# Designing a minibinder for LolD

How can a small protein cover greasy side chains without leaving the polar groups between them short of partners? This site on LolD, the ATP-binding protein of the bacterial lipoprotein-releasing system, poses that problem. Its loops carry phenylalanine, valine, leucine and proline, while its helices supply arginine and lysine. Polar groups that give up water at an interface generally need hydrogen bonds in return.

Every structure and outcome here is computed, and none rests on a binding measurement.

Target sequence: MGEVKVEVLKDLSFDVYDGEVLAMVGPSGSGKSTILNLIGGLDQPNRGSVIFDGTDLATVSSSVLTRYRRKHVGFIFQFYNLVPNLTALENVLSAAELAENPLDAKEMLDKVGLAERADHFPSQLSGGEQQRVAIARAVVKNPKLLLCDEPTGALDFETGIRALELLLQFNQDLGTTILIITHNTALADVAHRVIHLRSGEIVNVEENQQPLPPSEVVW

Starting binder, 64 residues: MDLDNLTPEEFKEKAKAVRDAQLEAQEKKGEPLTFEEQNETIAKALGAKDDREEVNRFLIRLIQ

Mutations always refer to the binder. Each design is compared with the template, the best design so far, which is initially the starting binder.

## Helix 1 and helix 2

Design 1. Binder P8, in helix 1, rests against target S62. What does P8D do?

Prediction: The design is expected to bind about as well as the template, which stays. D8 keeps the contact and adds a hydrogen bond to target S62, perhaps only replacing one that water would supply.

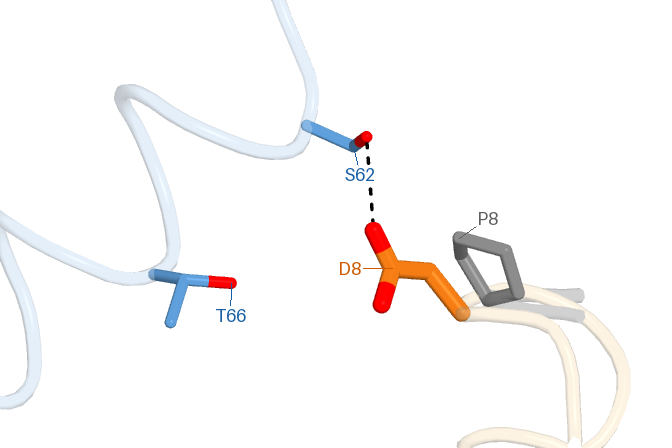
P8D beside target S62 and T66, with the old side chain gray, the new one orange and target residues blue. Throughout, dashed lines are the polar contacts of just the one model drawn; the text goes by what most predictions agree on, which may be fewer bonds.

Design 2. Binder K12 forms a salt bridge with target D43, and binder I42, in helix 2, grazes target N81. How does K12N+I42W compare?

Prediction: Little change in binding is expected, and neither mutation is kept. N12 trades the salt bridge for contact with target L42, while W42 settles against target N81. The effects may be small or may cancel.

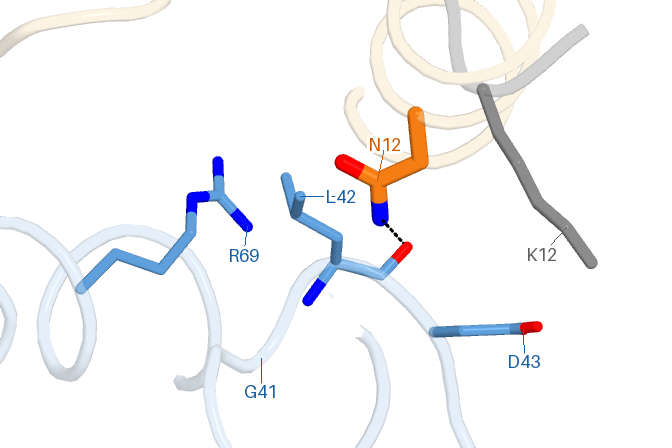
K12N with target G41, L42, D43 and R69.

## The target's central loop and neighbouring helices

Design 3. Binder Q22, in helix 1, lies against target F79, and the binder's terminal Q64 meets target L98. What follows from Q22I+Q64E?

Prediction: This is expected to be a far weaker binder, so it is dropped. It cannot be placed reliably on the target, and neither mutation can be blamed separately.

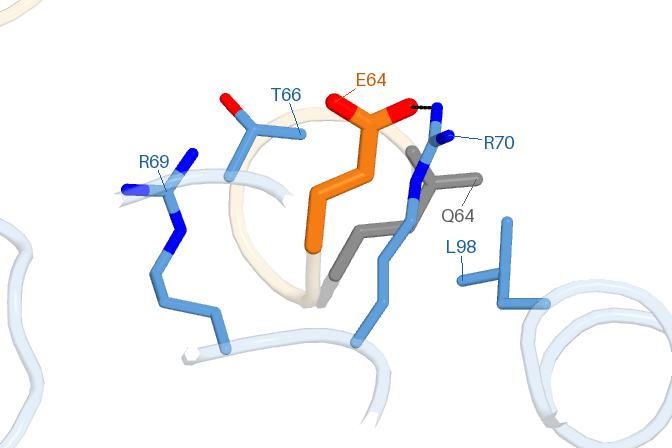
Q64E with target T66, R69, R70 and L98.

Design 4. Binder L59, in helix 3, sits against target V83. What happens with L59K?

Prediction: A far weaker binder is expected, and L59 stays. No dependable binding arrangement emerges. A likely reason is that valine offers lysine's charge nothing in exchange for lost water.

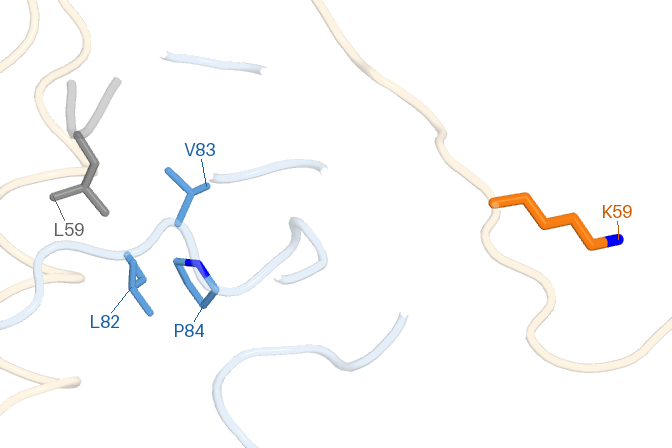
L59K laid onto the template's pose, with target L82, V83 and P84.

Design 5. Binder Q22 touches target F79, and binder L59 touches target V83. What about Q22M+L59K?

Prediction: This design too is expected to be a far weaker binder, and is set aside. Its placement is uncertain. L59K alone gives a similar result, so the effect of M22 remains unknown.

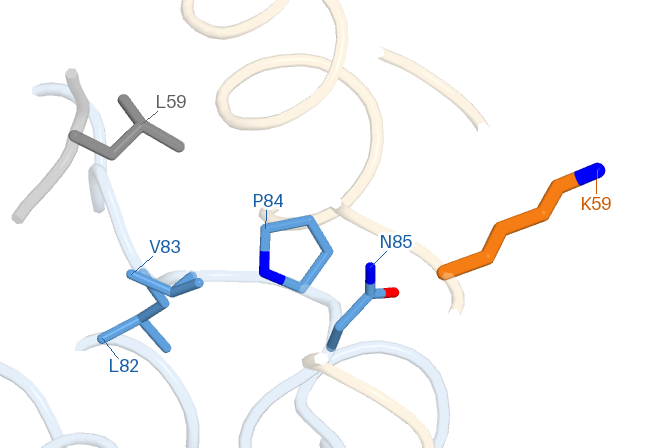
L59K overlaid on the template's pose, near target L82, V83, P84 and N85.

Design 6. Binder Q64 leans on target L98. How does Q64H fare?

Prediction: It is expected to be a weaker binder, so Q64 stays. H64 touches target A95 as well as L98, while binder R19 loses its hydrogen bond to target S33. A rigid ring may fit here less well than a flexible amide.

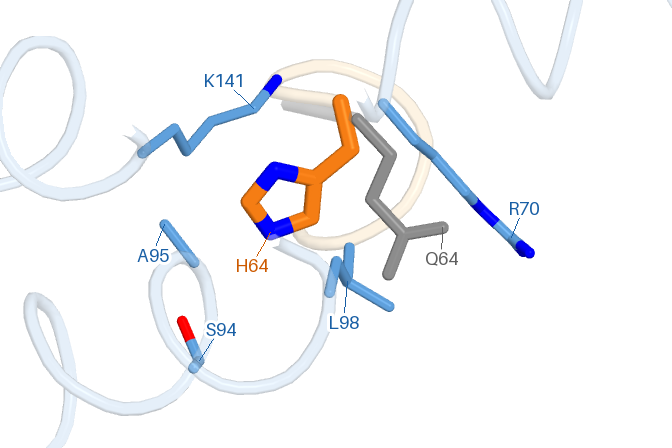
Q64H among target R70, S94, A95, L98 and K141.

Design 7. Binder F35, in helix 2, nestles among target L82, P84, P122 and Q130. What does F35M change?

Prediction: The expected result is a weaker binder, and F35 is retained. M35 loses target Q130 but keeps the other contacts. The broad aromatic ring probably fills this space better than a slender chain.

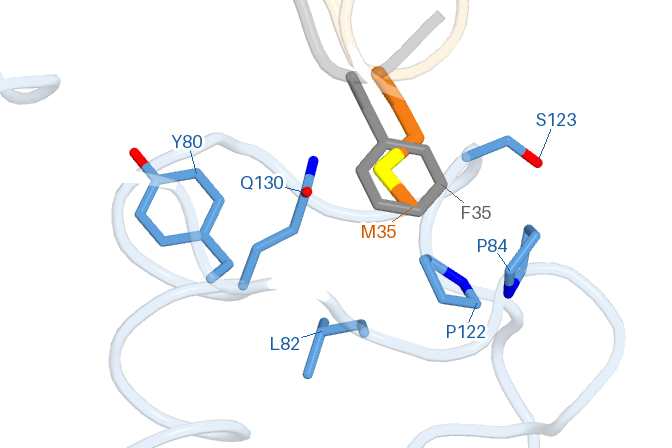
F35M with target Y80, L82, P84, P122, S123 and Q130.

Design 8. Binder I63, in helix 3, lies alongside target R137. What is the effect of I63K?

Prediction: The design is expected to be a weaker binder and is not kept. Its contacts cannot be assigned with confidence, though repulsion between the lysine and target R137 is plausible.

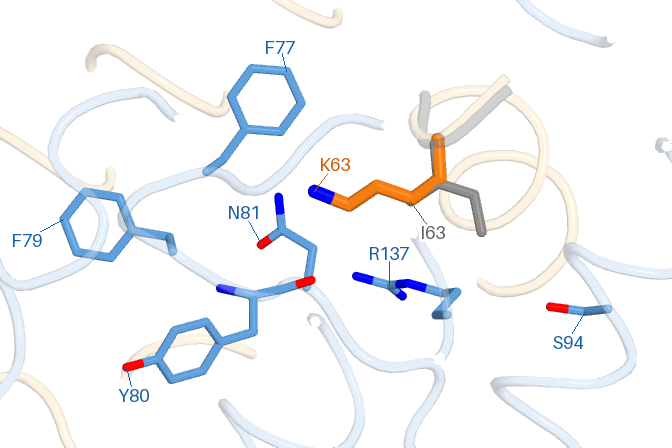
I63K with target F77, F79, Y80, N81, S94 and R137.

Design 9. Binder N56, in helix 3, contacts target V83. How does N56A compare?

Prediction: Expected binding is about the same, and the template stands. A56 only brushes target V83 and N85, and binder Q38 leaves target F79. The diminished contacts seem to contribute little in this template.

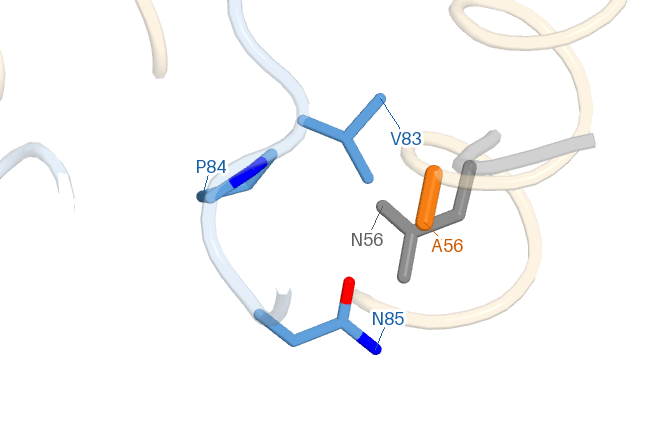
N56A beside target V83, P84 and N85.

Design 10. Binder I63 rests against target R137. What does I63N do?

Prediction: This is expected to be a stronger binder, and it becomes the template. N63 still touches target R137, but now hydrogen bonds to it and to the backbone of target N81. Binder I60 also gains contact with target L86 and S94. The neutral amide probably satisfies polar groups that isoleucine cannot, without bringing lysine's positive charge.

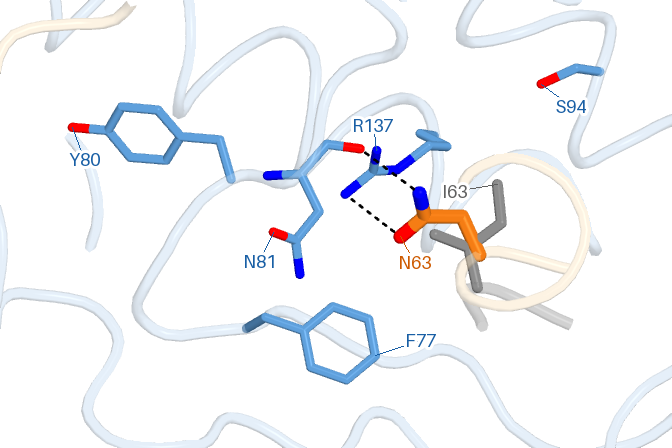
I63N with target F77, Y80, N81, S94 and R137.

Design 11. Binder L33, in a loop, touches target F79. Binder Q64 meets target L98 and now hydrogen bonds to the backbone of target S94, while its own backbone bonds to target K141. What follows from L33Y+Q64M?

Prediction: A far weaker binder is expected, so both mutations are dropped. Y33 still touches target F79, and M64 keeps the contacts with target L98 and K141 but loses the bond to S94. Binder P32, Q38 and I60 also part from target A154, F79 and L86, respectively. The missing amide may matter, but the effects of the mutations cannot be separated.

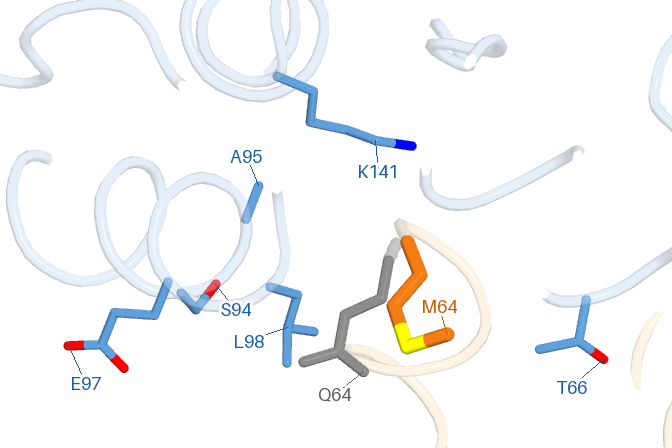
Q64M with target T66, S94, A95, E97, L98 and K141.

## Contacts near the binder's two ends

Design 12. Binder P8 contacts target S62, while binder K12 now only skims target L42 and D43. How does P8D+K12R fare?

Prediction: The pair is expected to make a stronger binder, and both mutations join N63 in the template. D8 touches target S62 and hydrogen bonds to target T66. R12 lies against target L42, L65 and R69 and hydrogen bonds to target S62, while binder K16 gains a salt bridge with target D43. Together these gains apparently outweigh placing a positive charge near target R69.

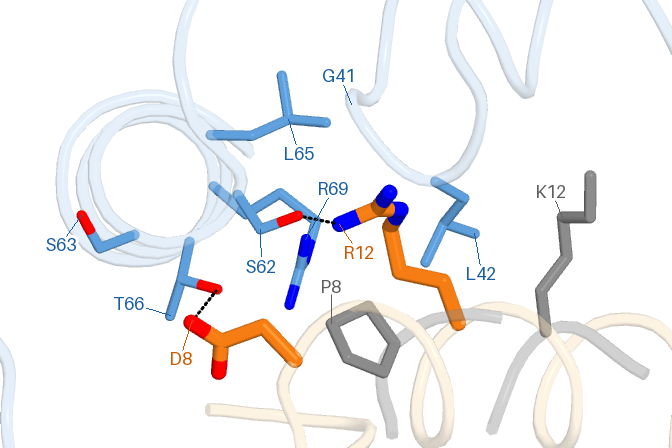
P8D+K12R with target G41, L42, S62, S63, L65, T66 and R69.

Design 13. Binder N63 hydrogen bonds to target R137 and the target's N81 backbone, and binder Q64 to its S94 backbone. What happens with N63F+Q64H?

Prediction: This design is expected to be a weaker binder, leaving the template unchanged. F63 contacts target F77, N81 and R137, and H64 retains the contacts with target L98 and K141. The amides' hydrogen bonds disappear, as does the bond from binder N56 to target N85, although binder Q26 gains one to target Q78. The added ring contacts seem not to repay the combined loss.

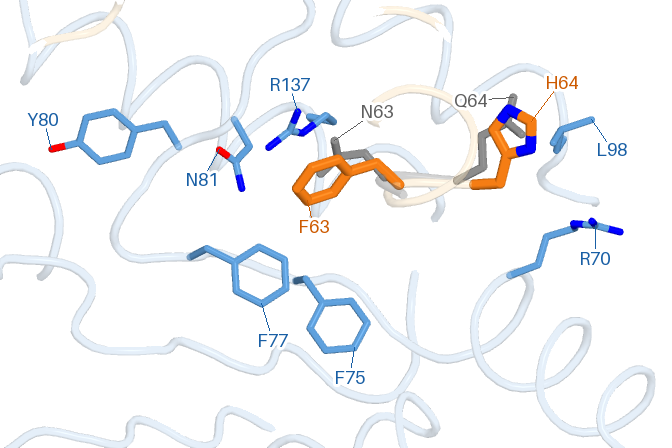
N63F+Q64H with target R70, F75, F77, Y80, N81, L98 and R137.

Design 14. Binder Q64 touches target L98 and hydrogen bonds with target S94 and K141. What does Q64Y change?

Prediction: The result is expected to be a far weaker binder, and Q64 remains. Y64 lies against target S94, A95 and L98 but loses those hydrogen bonds. Binder I60 exchanges its contacts with target L86 and S94 for target V83. The bulky ring probably unsettles the end of helix 3. Histidine also lowers predicted binding in design 6, before those bonds appear, so shape may matter alongside hydrogen bonding.

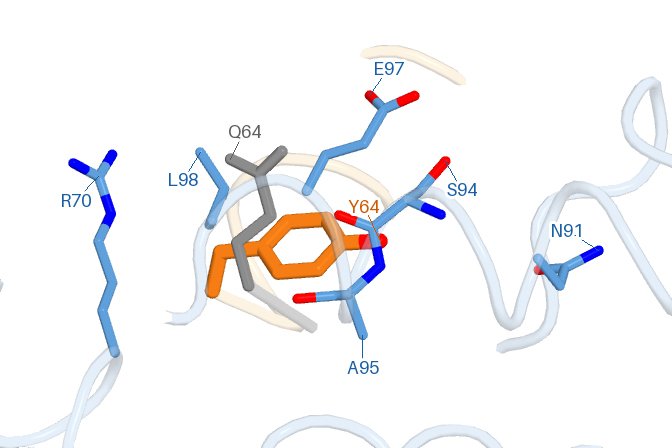
Q64Y among target R70, N91, S94, A95, E97 and L98.

Design 15. Binder R12 contacts target L42, L65 and R69 and hydrogen bonds to target S62. What does R12K do with binder D8 still present?

Prediction: A weaker binder is expected, so R12 stays. K12 reaches only target L42, and the salt bridge between binder K16 and target D43 is lost. This isolates a contribution from arginine, probably through its broad, hydrogen-bonding guanidinium group, since lysine carries the same charge. Whether binder D8 helps alongside it remains open.

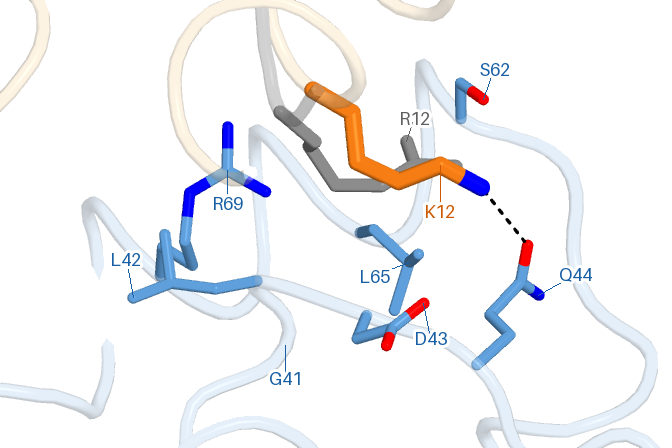
R12K with target G41, L42, D43, Q44, S62, L65 and R69.

## Around target P84 and F79

Design 16. Binder D51 sits in a loop and has no lasting contact with the target. How does D51M compare?

Prediction: It is expected to be a stronger binder, and M51 enters the template. The methionine reaches target P84. A long nonpolar side chain plausibly suits the proline ring better than a short, charged one that prefers water.

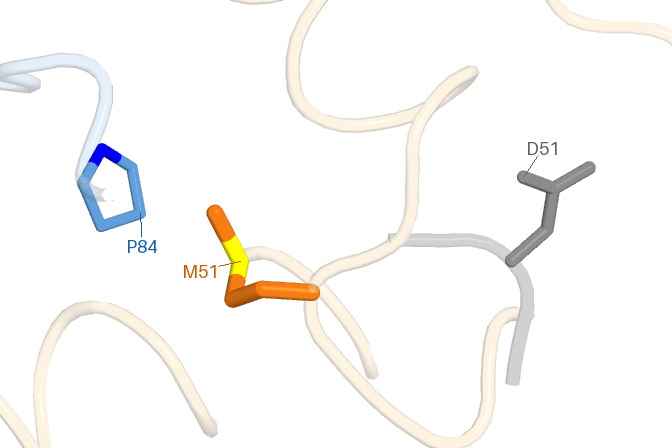
D51M beside target P84, with the old binder laid onto the new pose.

Design 17. Binder Q22 lies against target F79. What is the effect of Q22I alone?

Prediction: The design is expected to be a weaker binder, and Q22 is retained. I22 still touches target F79, but binder L23 no longer does, and binder L62 leaves target F77 and N81. Binder R19 gains contact with target S33 and a hydrogen bond to target N37. Isoleucine branches close to the backbone and may change how the binder sits on the central loop.

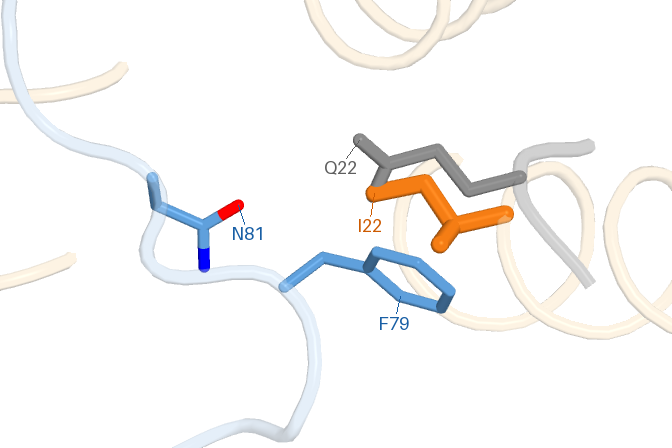
Q22I beside target F79 and N81.

## What LolD asks of a binder

The best design overall is design 16, which carries P8D+K12R+D51M+I63N. It is expected to be a far stronger binder than the start, and its interface is modelled with confidence.

Final sequence: MDLDNLTDEEFREKAKAVRDAQLEAQEKKGEPLTFEEQNETIAKALGAKDMREEVNRFLIRLNQ

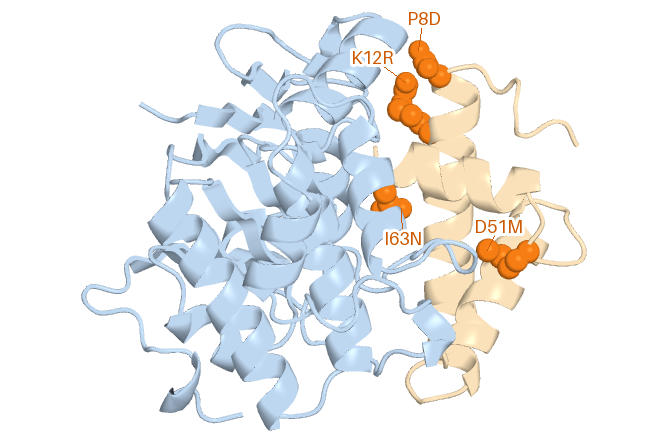
The whole final complex, with the target pale blue, the binder pale orange and side chains that differ from the start as orange spheres.

Around the target's central loop, the predictions favor nonpolar side chains: aromatic binder F35 among target P84, P122 and Q130, binder M51 on target P84, and binder L59 on target V83. At the binder's C-terminus they favor neutral amides, with N63 bonding to target R137 and the target's N81 backbone, and Q64 to the target's S94 backbone. In binder helix 1 they favor arginine at position 12, reaching target L42, S62 and L65, and glutamine over isoleucine at position 22, beside target F79. Binder positions 8 and 56 appear more tolerant, at least in the starting template.

The predictions argue against lysine at binder positions 59 and 63, methionine at 35, and histidine or tyrosine at 64. Overall, they favor covering the loop's nonpolar patches while keeping hydrogen-bond partners for the target's backbone and charged groups nearby.